What does the binder cover on its target? It lies across a largely nonpolar patch of 30S ribosomal protein S8 from an unclassified member of Candidatus Micrarchaeota, a protein of the small ribosomal subunit. At the center is a helix, where A29, L30, L32 and L33 face the binder. Strand residues I49, V107 and L123 add more nonpolar surface. Around them lie M1, the polar S28 and S102, the positive R27, K54 and R121, and the negative E52.

The target's sequence: MADLFADMLNVVKTSERANKRECFVRRSALILLVLKLLQENNYVGDIEIVDESKGGKVKVALLSRINDCSVIKPRMSVKVTAWPEYESLYLPAPTVGLLIVSTPAGVITNRAAREKKIGGRLLAYVY

And what is the binder? It is a nanobody, a single antibody domain, numbered here sequentially along the chain shown.

The starting design: QVQLQESGGGLVQAGGSLRLSCAASGRTDGILPMGWFRQAPGKEREFVAAVGWPGGGTYNADSVKGRFTISRDNAKNTVSLQMNSLKPEDTAVYYCAAEYFDDDSGELIDYWGQGTQVTVSS

Folding the sequences together gives this model.
Amino acid sequence: MADLFADMLNVVKTSERANKRECFVRRSALILLVLKLLQENNYVGDIEIVDESKGGKVKVALLSRINDCSVIKPRMSVKVTAWPEYESLYLPAPTVGLLIVSTPAGVITNRAAREKKIGGRLLAYVY
Amino acid sequence: QVQLQESGGGLVQAGGSLRLSCAASGRTDGILPMGWFRQAPGKEREFVAAVGWPGGGTYNADSVKGRFTISRDNAKNTVSLQMNSLKPEDTAVYYCAAEYFDDDSGELIDYWGQGTQVTVSS
Repeated sequence: MADLFADMLNVVKTSERANKRECFVRRSALILLVLKLLQENNYVGDIEIVDESKGGKVKVALLSRINDCSVIKPRMSVKVTAWPEYESLYLPAPTVGLLIVSTPAGVITNRAAREKKIGGRLLAYVY
Repeated sequence: QVQLQESGGGLVQAGGSLRLSCAASGRTDGILPMGWFRQAPGKEREFVAAVGWPGGGTYNADSVKGRFTISRDNAKNTVSLQMNSLKPEDTAVYYCAAEYFDDDSGELIDYWGQGTQVTVSS
């Protein structure tokens, strides 16, 4: 089974490295929600649904603000007290980049998880 | 395994409103984005709207933007689609959909309801 989330991040990373102004990824509700997180954190620009059929596509405006992004394997559970450790493991500096995490409150950033004082399962990094 | 049950379909005059509901049951622990698709006779099933968690936002297809509002009651695991300013072109079977995300493997599994008929008369 292909990992749609990993495929999306791969397309974004590859397209950023190719200096493209936009890229196209498969549409799913999860993908849209994650892209919205990236947009809210100024990593990507406008998100447009360009194919409404089942298995359609989403166009993502690229801002040349992502140096690297990838899924984190294996999917590790992180307790609230361990956020600083995992942030330093995957992110280049304090306050630079974000971790995308799966939590009971949904798919959110490490900053939001720390604010809510909850742990989560690491999904990906972006910086 | 997730089970989805739609309700609220029916016959309505053009310009009218209708509200669809979808209840999710079964394995709803975890990441479960939900939404609506529709299928008119002889056409492919098309995306209508999707909703995540509070703060995760919603997305609407361009054809329904400004007319349909998707919402979610997480306490009841229900999703609603408020359809206003209905047009004959909105006539279709509306399907509730859910995406179960296994955050350990990264697998996405699609679940579909049985569908509910919406008919908009001119």

How does it hold on? In CDR1, I31 packs against target G106 and V107, and P33 against A29, L30 and L33. In CDR2, W53 covers L33, G106 and V107, while Y59 rests on L32 and I49. In CDR3, E99 hydrogen-bonds to S28 and to the backbone of A29 and L30, F101 packs on L30 and L123, and D103 and D104 form salt bridges with R121. The framework residue F47 packs on R27, I49 and E52.

How is any of this known? The structures and the effects on binding all come from a model's predictions and its scoring of the interface, not from measurement, so whether any design really binds is unknown. Each step below is compared with the baseline, the best-ranked design so far, which at first is the starting design.

## Step 1: G57R + E107V

G57 sits in CDR2 and E107 in CDR3. Is the G57R + E107V variant predicted to bind the target more tightly than the baseline does?

No, far less tightly. In the baseline, G57 only grazes target L33 and K36, while E107 packs against target M1. With both substitutions, the model finds no placement of the binder that it can trust, so the new side chains have no contacts worth reading. The old contacts alone don't explain so large a loss, and the pair doesn't show which substitution matters more. The starting design remains the baseline.

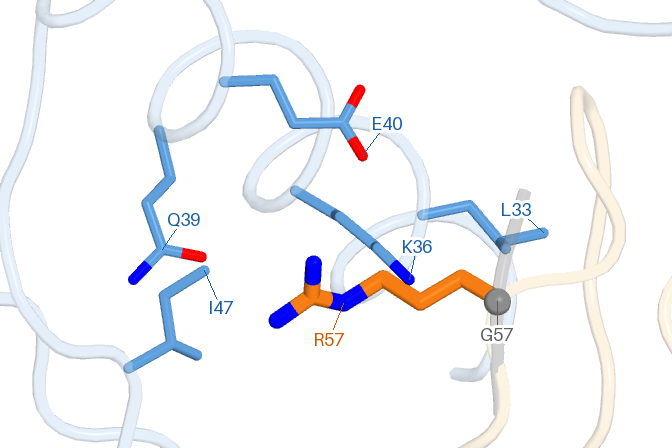
Close-up of G57R laid onto the earlier design's pose, with the old side chain in gray, the new one in orange and target residues L33, K36, Q39, E40 and I47 in blue. Dashes in these pictures mark polar contacts in a single prediction; some don't hold up in repeat predictions, and the text doesn't count them.

## Step 2: G57R

Here the CDR2 substitution is made alone. Briefly: G57R and predicted binding?

It impairs it, plainly but less severely than the pair in step 1. That difference suggests that E107V adds to the harm when it accompanies G57R in this design. Glycine's light touch on target L33 and K36 is again replaced by an arginine whose position can't be trusted. One inference is that such a long, charged side chain needs the loop to sit differently before it can find a partner. The baseline is unchanged.

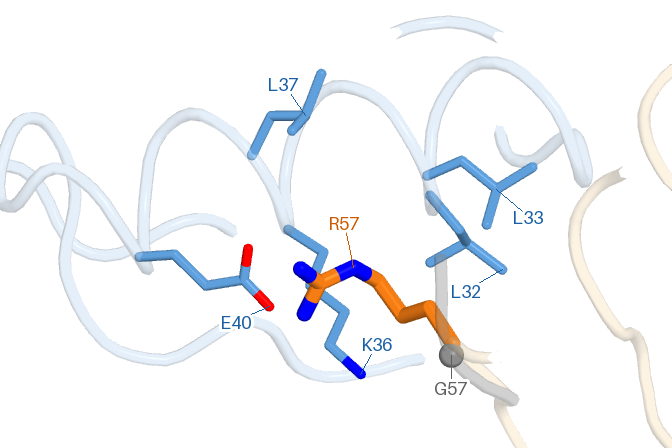
Close-up of G57R laid onto the earlier design's pose, with target residues L32, L33, K36, L37 and E40.

## Step 3: P33A + G52D

P33 is in CDR1 and G52 in CDR2, both facing the target's central helix. Compare the P33A + G52D variant with the baseline: which is predicted to bind the target more tightly?

The baseline does, by a large margin. Its P33 packs on target A29, L30 and L33, and its G52 just brushes L33. The variant has no reliable predicted placement, so it is unclear what A33 or D52 would touch. Alanine is smaller than proline and aspartate brings a negative charge, but nothing here separates the two effects. Neither substitution is kept.

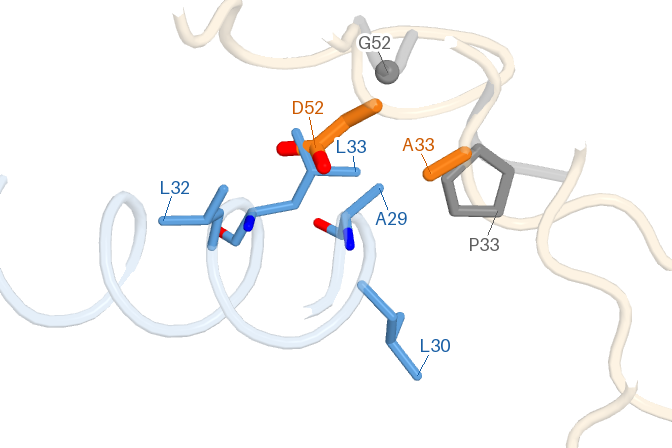
Close-up of P33A + G52D laid onto the earlier design's pose, with target residues A29, L30, L32 and L33.

## Step 4: W53H + G57Q

Both positions are in CDR2. Is the W53H + G57Q variant predicted to bind the target more tightly than the baseline does?

No, far less tightly. W53 lays a large aromatic side chain over target L33, G106 and V107, whereas G57 has only slight contact with L33 and K36. The model can't place the variant dependably. A likely contributor is that histidine, smaller and more polar than tryptophan, covers this nonpolar surface less well, though G57Q may share the blame. The starting design carries on as the baseline.

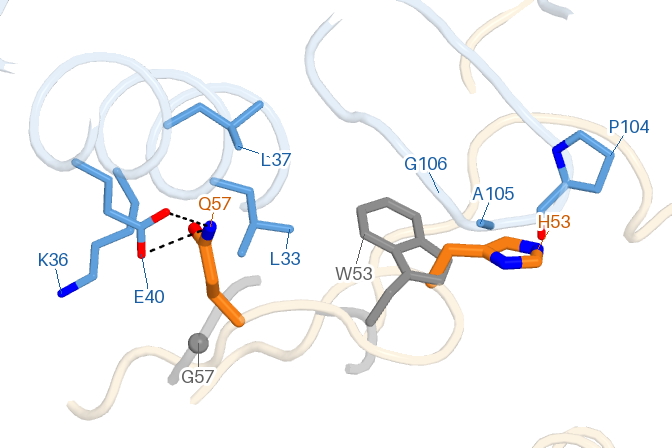
Close-up of W53H + G57Q, with target residues L33, K36, L37, E40, P104, A105 and G106.

## Step 5: G57L

This CDR2 substitution swaps glycine for a nonpolar side chain. Briefly: G57L and predicted binding?

It impairs it, by a large margin. Leucine might seem a natural partner for target L33, which G57 lightly touches along with K36. Yet the variant yields no dependable placement, and so no sign that the match forms. The contacts don't say why. The baseline stays as it is.

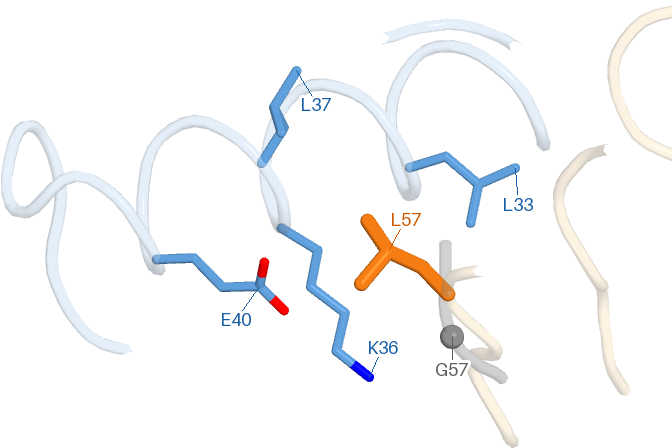
Close-up of G57L, with target residues L33, K36, L37 and E40.

## Step 6: G56N + G57S

Two neighboring glycines in CDR2 both gain small polar side chains. Compare the G56N + G57S variant with the baseline: which is predicted to bind the target more tightly?

The baseline does, and the gap is large. Both glycines make only faint contact with target L33 and K36, so little direct packing is at stake. Even so, the variant's position on the target can't be predicted with any assurance. The contacts leave the loss unexplained, and the pair hides which glycine matters more. Both glycines stay.

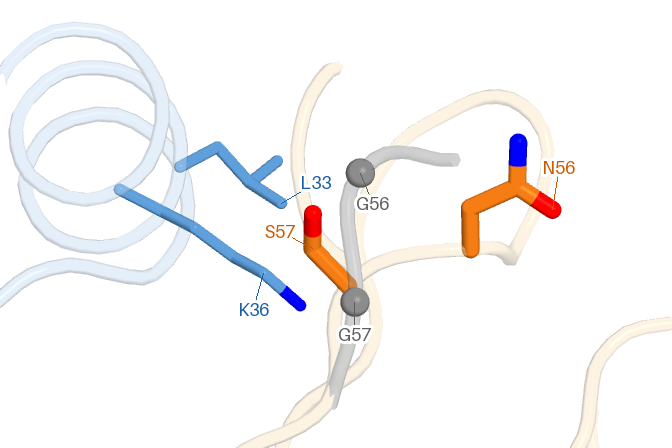
Close-up of G56N + G57S laid onto the earlier design's pose, with target residues L33 and K36.

## Step 7: D103F + D104E

These CDR3 neighbors both face the target's R121. Is the D103F + D104E variant predicted to bind the target more tightly than the baseline does?

No, far less tightly. D103 hydrogen-bonds to target S102 and forms a salt bridge with R121, and D104 forms another. The variant has no trustworthy placement. D104E keeps its negative charge, but D103F gives one up opposite a positive residue, which plausibly accounts for part of the loss. The two are not tested apart, and the baseline is unchanged.

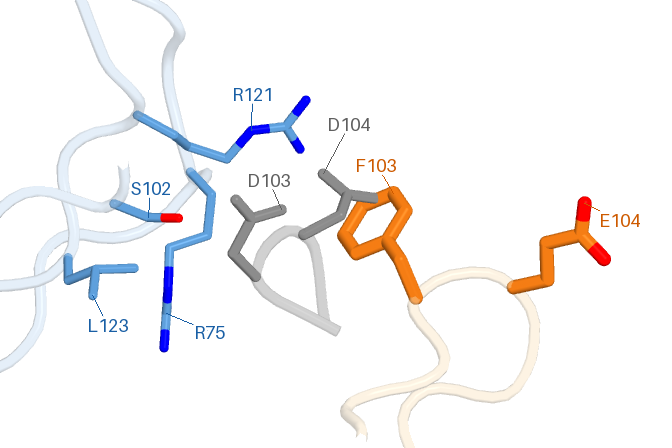
Close-up of D103F + D104E laid onto the earlier design's pose, with target residues R75, S102, R121 and L123.

## Step 8: P33A + G57R

Each of these substitutions has appeared before, but not together. Briefly: P33A + G57R and predicted binding?

It improves it, plainly. The binder shifts on the target. A33 still packs on target A29 and L30 but no longer on L33, a contact that A50 picks up. R57 now packs on target E40 and forms a salt bridge with it, a pairing of opposite charges that probably helps. W53 loses L33, and I31 loses V107. Because G57R alone ranks worse in the same starting design, P33A matters to this result, although P33A alone is untested. Both substitutions carry forward in the new baseline.

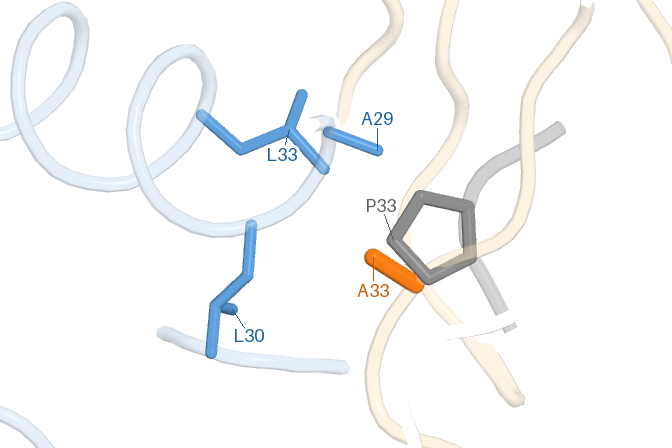
Close-up of P33A, with target residues A29, L30 and L33.

## Step 9: G52W + G55S + R57K

All three substitutions fall in CDR2. Compare the G52W + G55S + R57K variant with the baseline: which is predicted to bind the target more tightly?

The baseline does, by far. There, G52 skims target L33, G55 lies lightly against P104 to V107, and R57 holds E40 through a salt bridge. The variant's placement is too uncertain to interpret. Lysine keeps the positive charge at position 57, so the bulk of tryptophan at position 52 is one suspect, but the trio can't settle it. None of the three is kept.

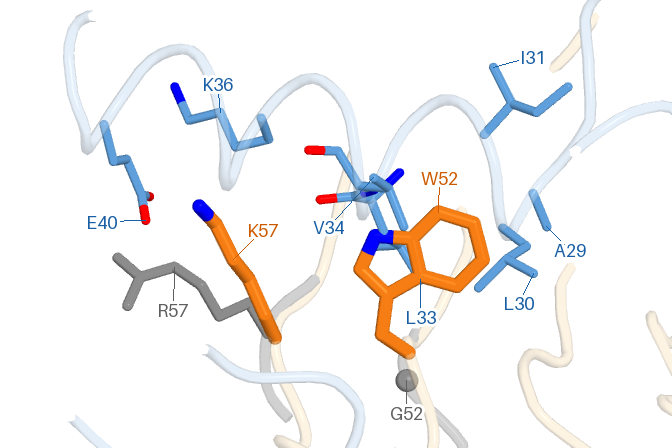
Close-up of G52W and R57K laid onto the earlier design's pose, with target residues A29, L30, I31, L33, V34, K36 and E40.

## Step 10: P54Q

P54 is in CDR2, against target P104. Is the P54Q variant predicted to bind the target more tightly than the baseline does?

No, just about as tightly. Q54 keeps P104 and adds T103. Nearby, R57 gains packing on target L33 and L37 and a hydrogen bond to the backbone of V107, but it no longer packs on E40. A backbone hydrogen bond between G56 and target A105 also disappears. These gains and losses probably offset each other. P54 stays in the baseline.

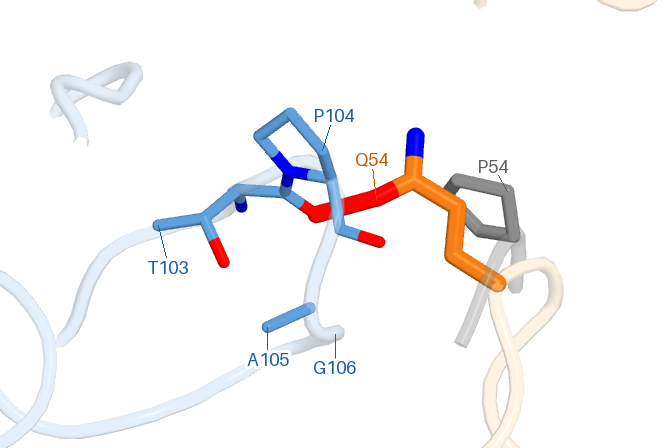
Close-up of P54Q, with target residues T103, P104, A105 and G106.

## Step 11: L32M + P54G + E107V

One substitution falls in each CDR. Briefly: L32M + P54G + E107V and predicted binding?

It improves it, plainly. M32 packs on target L30 and L123 just as L32 did, probably because both side chains are nonpolar. G54 and V107 touch the target more lightly than the residues they replace: G54 brushes P104 to G106, and V107 brushes M1. Meanwhile R57 gains packing on L33 and L37, and F47 gains a backbone hydrogen bond to E52, while the bond between G56 and A105 is lost. No single substitution can take the credit. All three join the baseline.

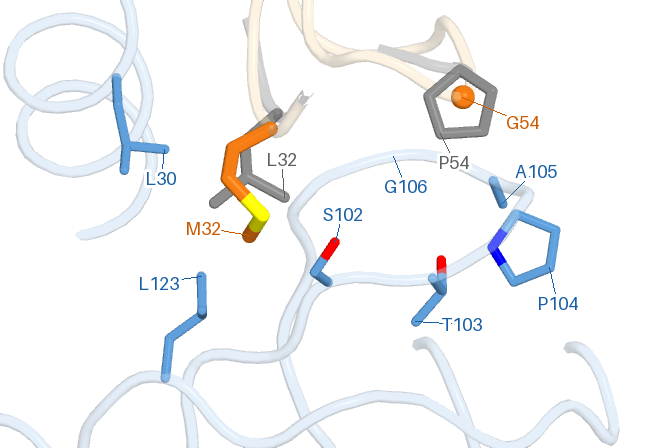
Close-up of L32M + P54G, with target residues L30, S102, T103, P104, A105, G106 and L123.

## Step 12: G55A + L108Q

G55 is in CDR2, and L108 is near the end of CDR3. Compare the G55A + L108Q variant with the baseline: which is predicted to bind the target more tightly?

The baseline does, by a large margin. Its L108 packs on target L30, whereas Q108 merely skims M1, A2 and L4. A55 stays in light contact with P104 and A105, much as G55 was with A105 and G106, and Y59 gains I49. The likelier cause is a polar glutamine meeting a nonpolar surface, but G55A isn't ruled out. Neither is kept.

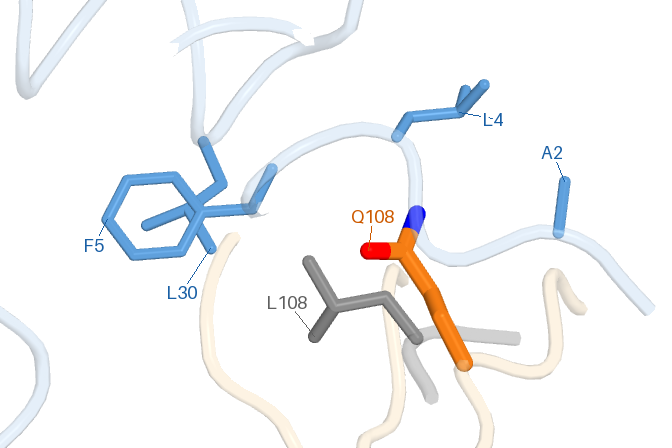
Close-up of L108Q, with target residues A2, L4, F5 and L30.

## Step 13: D110S

D110 is in CDR3 but has no lasting contact with the target. Is the D110S variant predicted to bind the target more tightly than the baseline does?

Yes, plainly more tightly. S110 doesn't touch the target steadily either, so the effect is presumably indirect. Elsewhere, F101 gains packing on target F5 and L30, and V107 packs on M1. In exchange, D103 loses its salt bridge with R121, and F47 loses its backbone hydrogen bond to E52. The contacts don't reveal how position 110 brings this about. D110S carries forward.

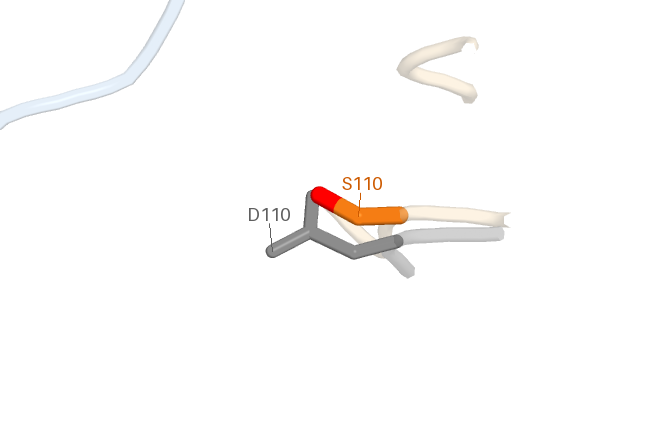
Close-up of D110S, with no target residue close enough to be drawn.

## Step 14: V107F

This CDR3 position now holds valine, facing the start of the target chain. Briefly: V107F and predicted binding?

No real effect. V107 packs on target M1 and D3, and F107 packs on A2 and D3. The larger aromatic side chain exchanges one neighbor for another, which may be why little changes. Valine stays in the baseline.

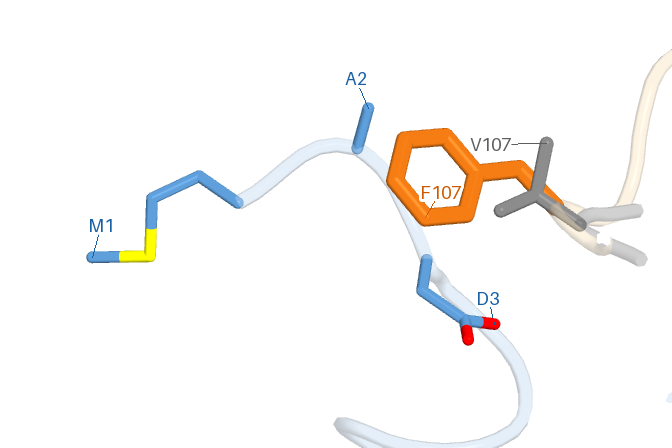
Close-up of V107F, with target residues M1, A2 and D3.

## Step 15: Y59R

Y59 is at the end of CDR2, against the helix and a neighboring strand. Compare the Y59R variant with the baseline: which is predicted to bind the target more tightly?

The baseline does, by far. Y59 packs on target L32, K36 and I47, while the arginine variant has no placement that can be relied on. Arginine gives up an aromatic ring and brings a positive charge toward the positive K36, a probable reason for the loss. Y59 stays.

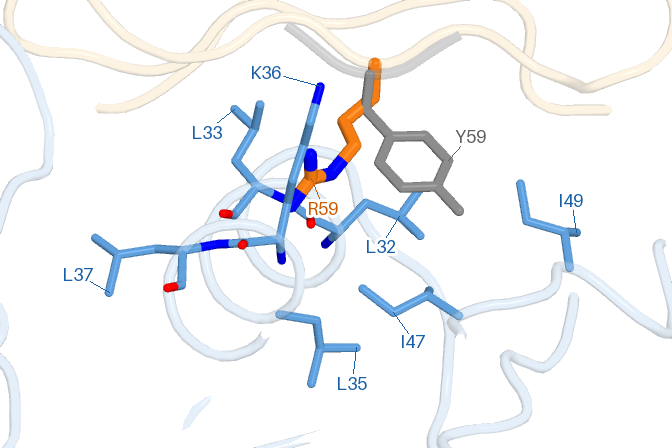
Close-up of Y59R laid onto the earlier design's pose, with target residues L32, L33, L35, K36, L37, I47 and I49.

## Step 16: G52D + G106E

A CDR2 glycine and a CDR3 glycine both become acidic. Is the G52D + G106E variant predicted to bind the target more tightly than the baseline does?

Yes, plainly more tightly. D52 packs on target L33 and G106, and its side chain hydrogen-bonds to the backbone of V107. The binder's G106 had a backbone hydrogen bond to target R75. E106 instead packs on P74 and R75, and its side chain bonds to R75's backbone. Its negative charge beside R75 probably suits the site. R57 gives up packing on L33, K36 and L37, and G55 gains a backbone hydrogen bond with A105. The pair shares the credit, and both substitutions carry forward.

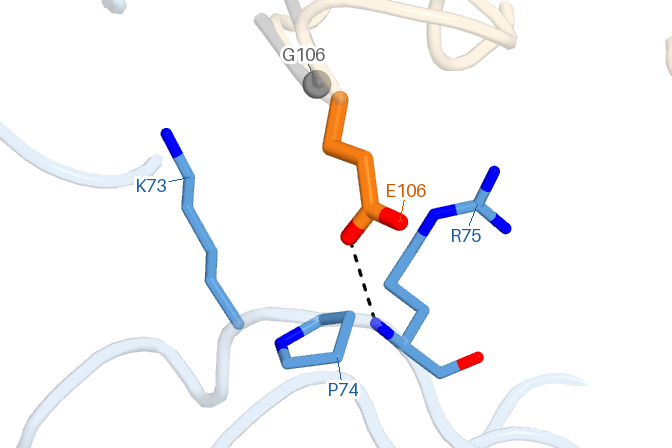
Close-up of G106E, with target residues K73, P74 and R75.

## Step 17: D102F

D102 is in CDR3, at the edge of the contact with the target. Briefly: D102F and predicted binding?

It impairs it, by a large margin. D102 only grazes target R75, but F102 has no steady contact at all, and the binder shifts. M32 no longer packs on S102, D52 loses L33, and R45 loses its backbone hydrogen bond to R27. Phenylalanine removes a negative charge near R75 without finding a surface of its own, which may contribute. D102 stays.

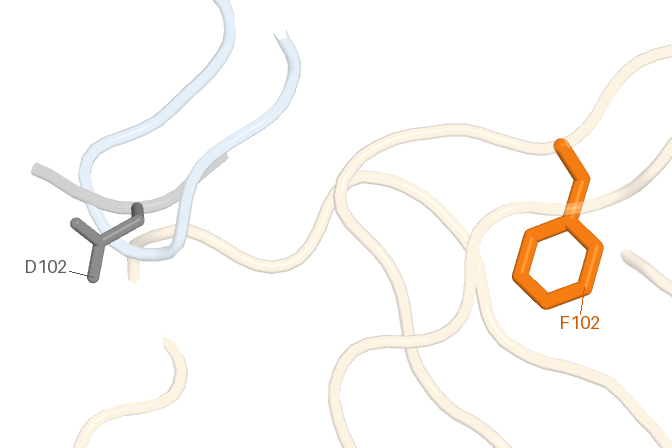
Close-up of D102F, with the old binder laid onto the new pose and no target residue close enough to be drawn.

## The best design

Which design ranks best overall? It is the baseline left by step 16, which combines L32M, P33A, G52D, P54G, G57R, G106E, E107V and D110S. It is predicted to bind far more tightly than the starting design, and the model is confident of its interface.

The best design: QVQLQESGGGLVQAGGSLRLSCAASGRTDGIMAMGWFRQAPGKEREFVAAVDWGGGRTYNADSVKGRFTISRDNAKNTVSLQMNSLKPEDTAVYYCAAEYFDDDSEVLISYWGQGTQVTVSS

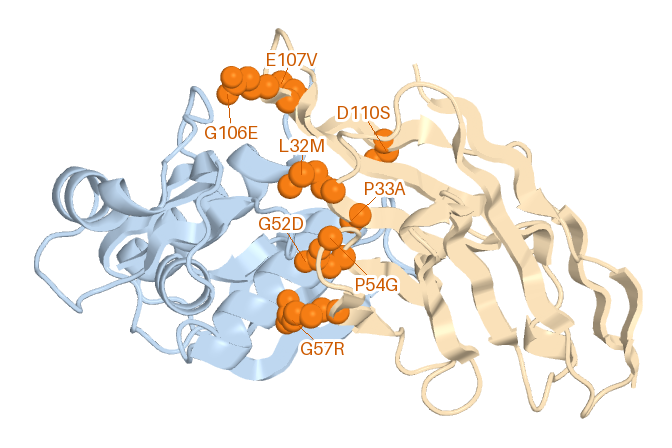
The whole complex of the best design, with the target in pale blue, the binder in pale orange and the side chains that differ from the start as orange spheres.

## What this target wants from a binder

Which positions carry the interface? The predictions favor nonpolar side chains over the central helix: M32, A33 and A50 in the first two loops, and F101 and L108 in CDR3. Y59 should stay aromatic rather than become arginine. Polar glutamine at position 108 looks unfavorable, though it was tried only alongside G55A. Position 107 accepts valine or phenylalanine equally well beside the start of the target chain.

Where does charge belong? E99, never varied, hydrogen-bonds to S28 and to the helix backbone. Arginine at position 57 can form a salt bridge with E40, but it ranks well only alongside P33A. Acidic residues at 52 and 106 look favorable together, near V107 and R75. Yet G52D ranks poorly beside P33A in the starting design, so its value depends on its surroundings.

What is best avoided? Replacing D102 with phenylalanine is costly, and so is replacing D103 with it, at least alongside D104E. W53H and G52W also appear only in variants that fare far worse, so the blame stays shared. D110S is a reminder that a residue away from the target can still matter, even when its contacts don't show why.